Our target is an ATPase from Eubacteriales, or possibly one domain of it: MIKNNSKSQDEFYNYILQYLNKYVEVYTYFSNNLLYGKVIEVTPFYITISNEHTIKNSSSNSEISTFYLPLNSIISIKKL

Our starting binder is a nanobody of 126 residues: QVQLVESGGGSVQAGGSLRLSCAASGNTRNVRKLGWFRQAPGKEREGVAALNKVLDSTYYADSVKGRFTVSLDNAKNTVYLQMNSLKPEDTALYYCAASDIVTITGNLPRSKFQYWGQGTQVTVSA

Numbering runs sequentially along each chain, without an antibody scheme. The target site has a helical side, with Asp10, Tyr13, Asn14 and Leu17, which the binder's CDR1 loop meets. CDR2 rests on the target's Leu20. CDR3 follows a target strand from Lys38 to Val42, with binder Val102 and Ile104 making backbone hydrogen bonds to Val42 and Ile40. All the structures and binding effects we discuss are computed, not measured.

Each variant is compared with the best design so far, which we call the reference. We begin with serine in place of Ile101, a CDR3 residue lying against the target's Glu41 and Thr43. This is predicted to diminish binding. Serine still reaches Thr43 but loses Glu41, probably because it is too small to cover both.

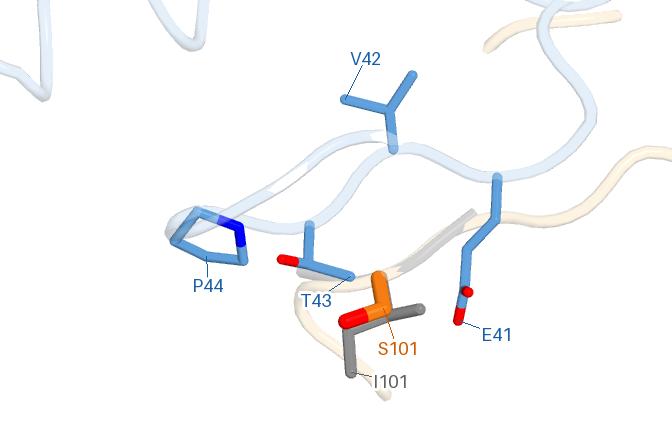
Serine (orange) replaces binder Ile101 (gray), with target residues Glu41 to Pro44 in blue. In every panel, a dashed line is a polar contact in that particular model; the text follows the consensus of the predictions, so the two can differ.

In CDR2, we try tyrosine in place of Leu55, which touches the target's Leu20. Predicted binding falls sharply. The variant has no reliable bound arrangement, so we can only suspect that the ring fits poorly where two leucines met.

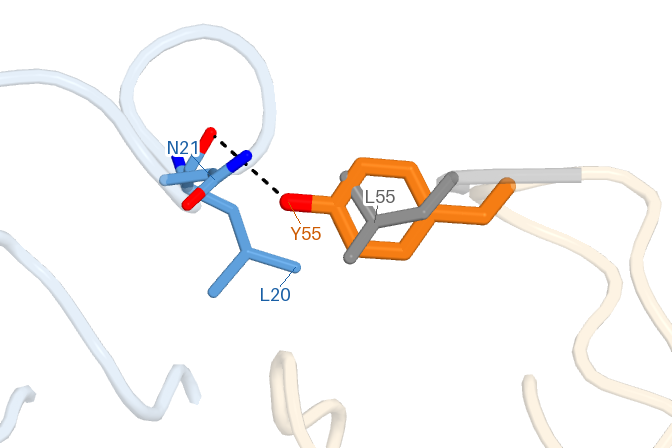
Tyrosine in place of Leu55, beside target Leu20 and Asn21.

Now take methionine in place of Leu55, together with glutamine in place of Asp100. That CDR3 aspartate rests on target Pro44 and hydrogen-bonds to Tyr13 through its backbone. The prediction is essentially unchanged, and the reference stays. Methionine keeps Leu20 and adds target Asn21, while glutamine preserves the aspartate's contacts, so both seem adequate stand-ins.

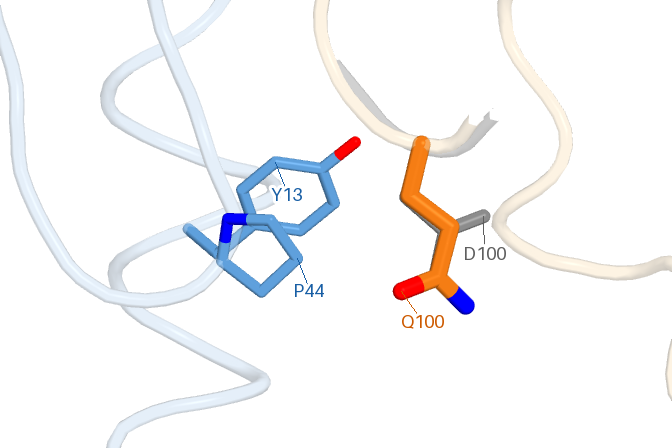
Glutamine in place of Asp100, with target Tyr13 and Pro44.

Over in CDR1, we put glutamine in place of Arg32, which hydrogen-bonds to the target's Asn14 and leans on Leu17. The substitution is predicted to boost binding, and this variant becomes the reference. Glutamine keeps Leu17 and hydrogen-bonds to Tyr13 instead of Asn14. A shorter, neutral polar side chain may suit this face of the helix better.

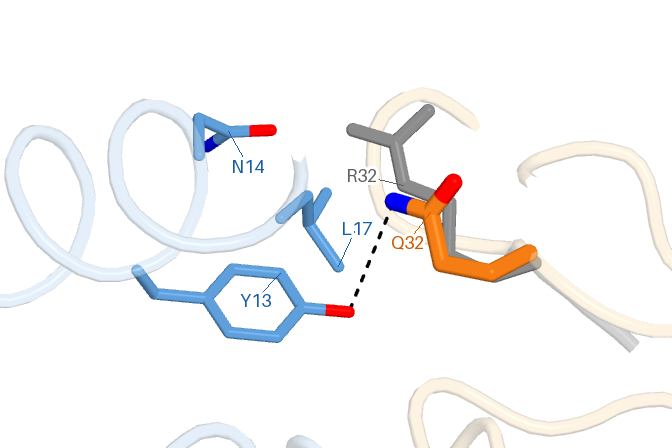
Glutamine in place of Arg32, facing target Tyr13, Asn14 and Leu17.

From there, we combine isoleucine in place of Gln32 with tryptophan in place of Lys112, the CDR3 residue that forms a salt bridge with target Glu41. Together they are predicted to diminish binding greatly. No trustworthy pose emerges. Neither new side chain can reproduce its predecessor's polar interaction, but we cannot say which matters more.

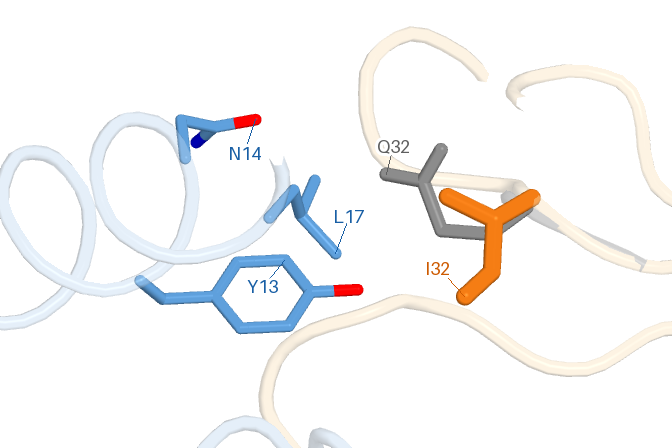
Isoleucine in place of Gln32, overlaid on the reference pose near target Tyr13, Asn14 and Leu17.

Isoleucine in place of Gln32 also comes paired with tryptophan in place of Ile104, which nestles among the target's Leu20, Asn21 and Ile40. We see a large predicted loss, with the binder's placement uncertain. Tryptophan may crowd that spot, although the isoleucine shared with the previous variant could account for both results.

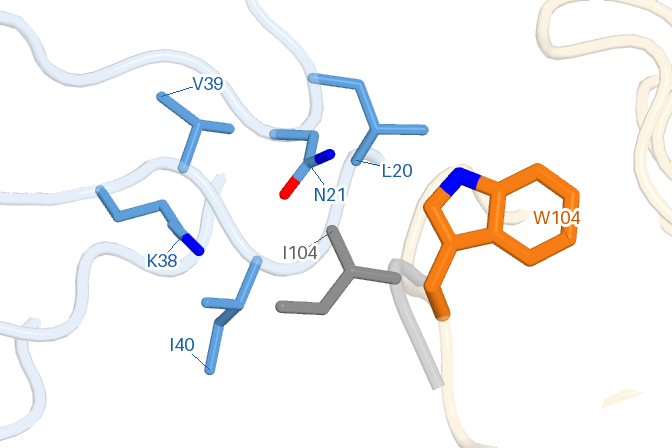
Tryptophan in place of Ile104, overlaid on the reference pose near target Leu20, Asn21 and Ile40.

Consider leucine in place of Asn30. This CDR1 asparagine hydrogen-bonds to target Asp10 and Asn14, and meets Tyr13 through both packing and a backbone hydrogen bond. Binding is predicted to diminish. Leucine keeps only the packing, and the binder's Gln32 now lies against Tyr13 without hydrogen-bonding to it. The lost polar contacts are a plausible cost in this setting.

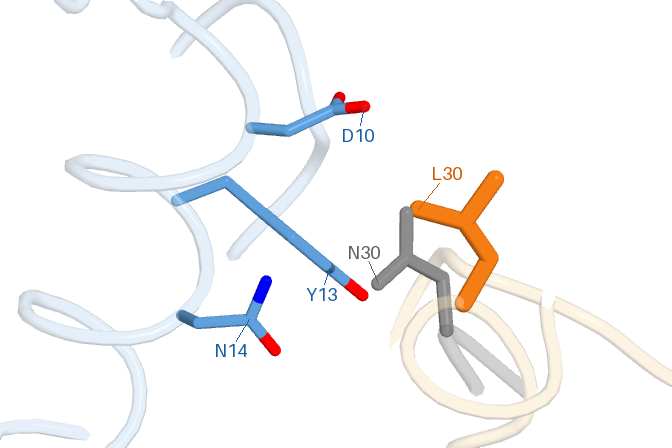
Leucine in place of Asn30, with target Asp10, Tyr13 and Asn14.

The next variant has threonine in place of Arg29 and asparagine in place of Leu55. In the reference, Arg29 of CDR1 makes a salt bridge with target Asp10, while Leu55 covers Leu20. Modelled binding drops steeply, and the complex cannot be placed with confidence. Removing the positive charge could be responsible, as could setting a polar amide against a hydrophobic residue.

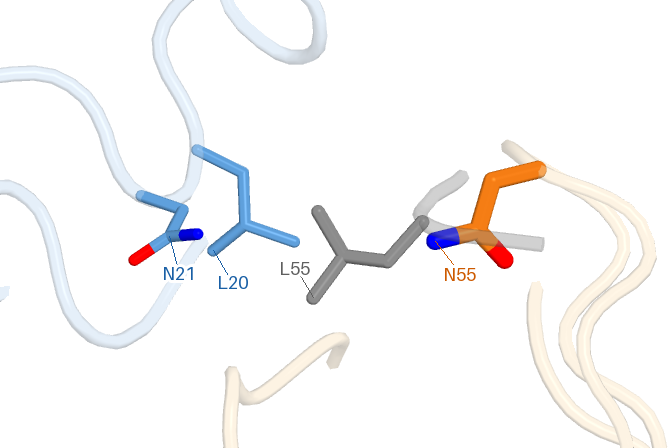
Asparagine in place of Leu55, near target Leu20 and Asn21.

We return to leucine in place of Asn30 at the helix, now with serine in place of Asp100, the neighbour of target Tyr13 and Pro44. Predicted binding holds about level, and we keep the reference. Leucine only grazes Tyr13, Gln32 again trades its hydrogen bond for packing, and serine retains the aspartate's contacts. Since leucine alone is unfavourable, serine seems to compensate, though the contacts do not show how.

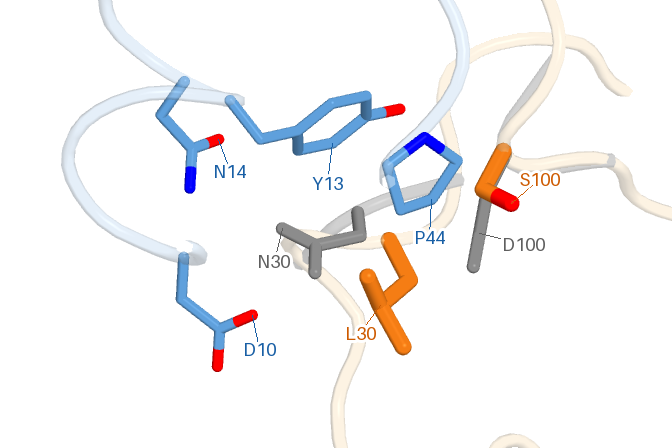
Serine in place of Asp100 and leucine in place of Asn30, with target Asp10, Tyr13, Asn14 and Pro44.

What about proline in place of Leu55, plus leucine in place of Ile104? Both original residues touch the target's Leu20, and Ile104 also meets Asn21 and Ile40. The pair is predicted to diminish binding severely. There is no dependable structure to inspect, but proline may distort CDR2, or leucine's different branching may fit the strand poorly.

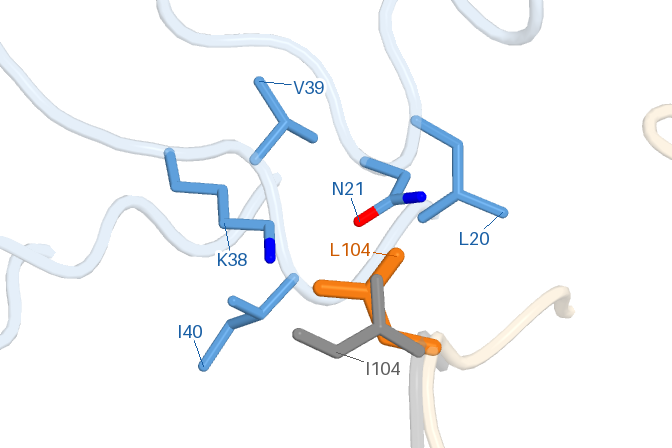
Leucine in place of Ile104, among target Leu20, Asn21 and Ile40.

Another variant carries aspartate in place of Asn52, a CDR2 residue that just brushes target Leu20, and serine in place of Thr103, which sits against Glu41 from CDR3. Computed binding is much diminished, and the pose is unresolved. A new charge near hydrophobic Leu20 might be costly, but this pairing does not separate the two substitutions.

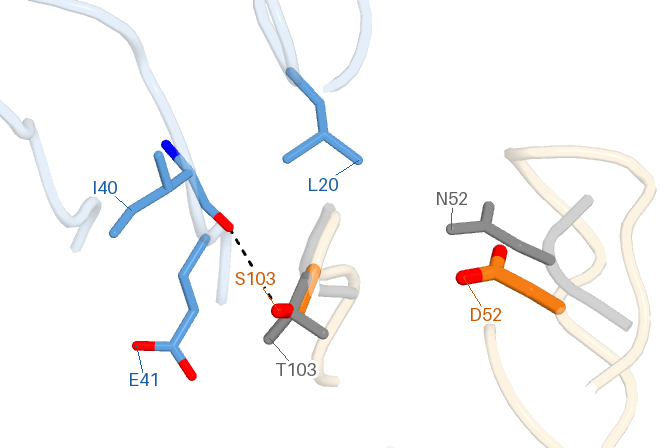
Serine in place of Thr103 and aspartate in place of Asn52, with target Leu20, Ile40 and Glu41.

We revisit serine in place of Ile101, this time with Gln32 present and the isoleucine still spanning target Glu41 and Thr43. Once more, it is predicted to diminish binding. The Glu41 contact disappears as before, and binder Asn30 also loses its hydrogen bond to Asn14. The repetition supports a need for bulk at position 101.

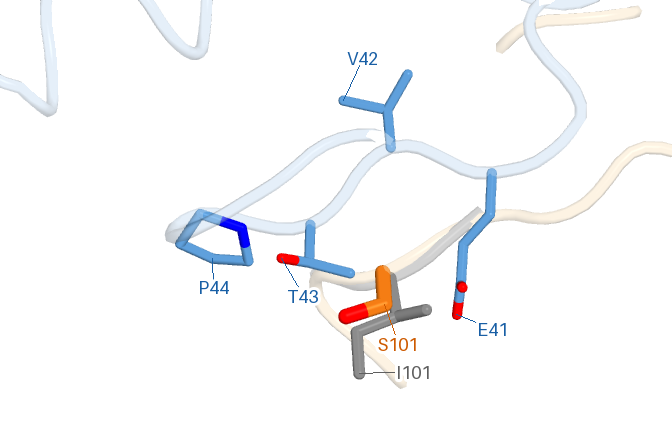
Serine in place of Ile101, alongside target Glu41, Val42, Thr43 and Pro44.

Next comes leucine in place of Val54, a CDR2 contact of target Leu20, with glutamate in place of Asp100, beside Tyr13 and Pro44. Expected binding hardly moves, so neither is carried forward. Glutamate keeps the old contacts. Leu54 touches target Leu17 instead of Leu20, while binder Gln32 lets go of Leu17, which looks like an even exchange.

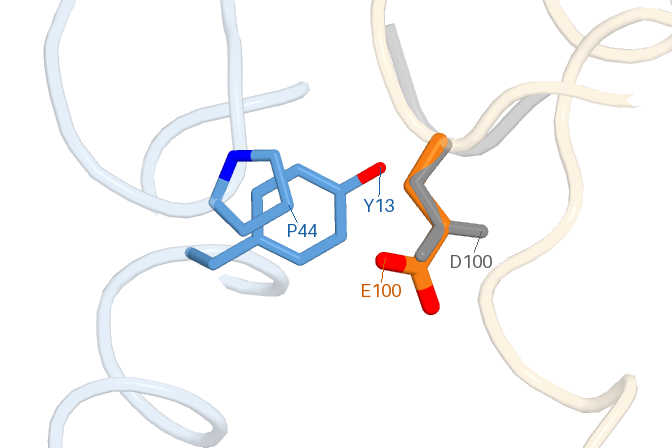
Glutamate in place of Asp100, next to target Tyr13 and Pro44.

Back at the two binder residues that share target Leu20 from CDR2 and CDR3, we try glycine in place of Leu55 and arginine in place of Ile104. The predicted loss is large, with no convincing pose. Glycine removes a hydrophobic side chain and arginine brings a long, charged one, so either could disrupt this patch.

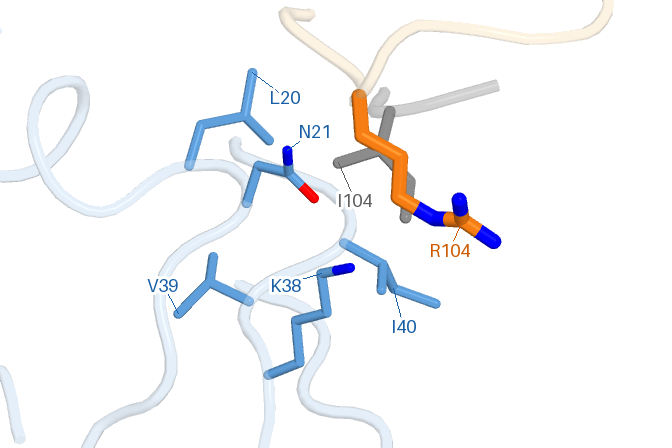
Arginine in place of Ile104, with target Leu20, Asn21, Lys38 and Ile40.

Now we put phenylalanine in place of Asp100, at its contact with target Tyr13 and Pro44. This substitution is predicted to diminish binding. Both the backbone hydrogen bond and the packing survive, so the contacts leave the decline unexplained.

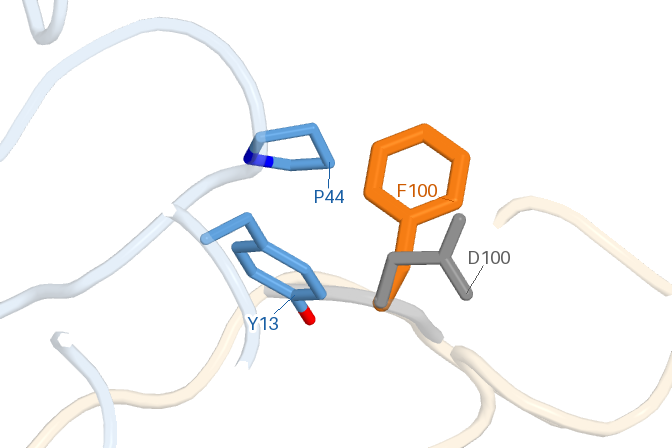
Phenylalanine in place of Asp100, beside target Tyr13 and Pro44.

Staying in CDR3, we pair serine in place of Thr103, which rests on target Glu41, with tyrosine in place of Phe113, which makes no consistent contact with the target. The combination is predicted to boost binding, and both substitutions enter the reference. Serine stays against Glu41 and adds a hydrogen bond to it, while tyrosine still has no lasting contact. That bond is an attractive explanation, but tyrosine could act through the loop's shape, and the same serine was part of a large predicted loss alongside Asp52. The credit belongs to the pair.

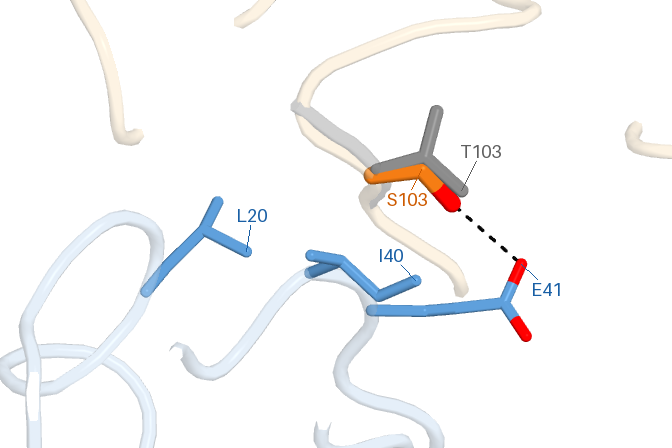
Serine in place of Thr103, with target Leu20, Ile40 and Glu41.

On this reference, we repeat phenylalanine in place of Asp100, whose target partners remain Tyr13 and Pro44. Predicted binding again diminishes, and aspartate stays. The contacts are once more preserved. Perhaps a large aromatic ring is awkward at a position where polar alternatives appear tolerated.

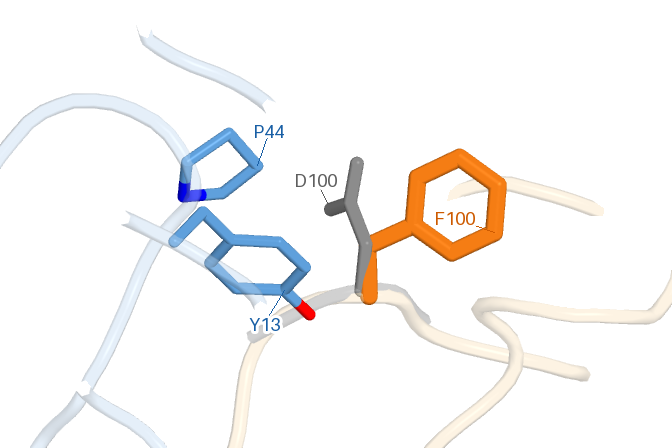
Phenylalanine in place of Asp100, shown with target Tyr13 and Pro44.

The best design overall therefore has glutamine in place of Arg32, serine in place of Thr103 and tyrosine in place of Phe113. It is predicted to bind far better than the starting nanobody, with moderate confidence in the modelled interface.

Here is its sequence: QVQLVESGGGSVQAGGSLRLSCAASGNTRNVQKLGWFRQAPGKEREGVAALNKVLDSTYYADSVKGRFTVSLDNAKNTVYLQMNSLKPEDTALYYCAASDIVSITGNLPRSKYQYWGQGTQVTVSA

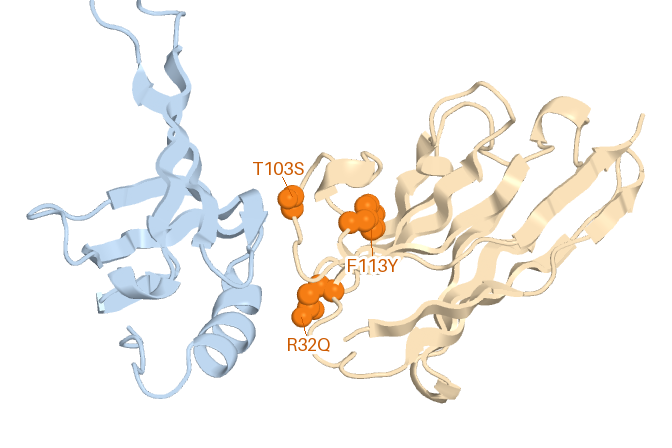
The whole final complex, with the target in pale blue, the binder in pale orange and the side chains that differ from the start as orange spheres.

So what does this target want from a binder? At its helix, the predictions favour polar CDR1 side chains: Arg29 opposite target Asp10, Asn30 bonding to Asp10 and Asn14, and Gln32 bonding to Tyr13. Around target Leu20, they favour modestly sized hydrophobic residues, supplied by binder Val54, Leu55, Val102 and Ile104. Along the strand, the favoured design keeps its backbone pairing with target Ile40 and Val42, and surrounds Glu41 with the bulk of Ile101, the charge of Lys112 and the hydroxyl of Ser103, adopted together with Tyr113.

The predictions argue against tyrosine at binder position 55, phenylalanine at 100, serine at 101, and leucine at 30 on its own. Replacing Ile104, Lys112 or Arg29, or putting a charge at 52, also calls for caution, though that evidence comes only from paired substitutions. Position 100 appears to have some freedom among polar residues, perhaps because its hydrogen bond comes from the backbone.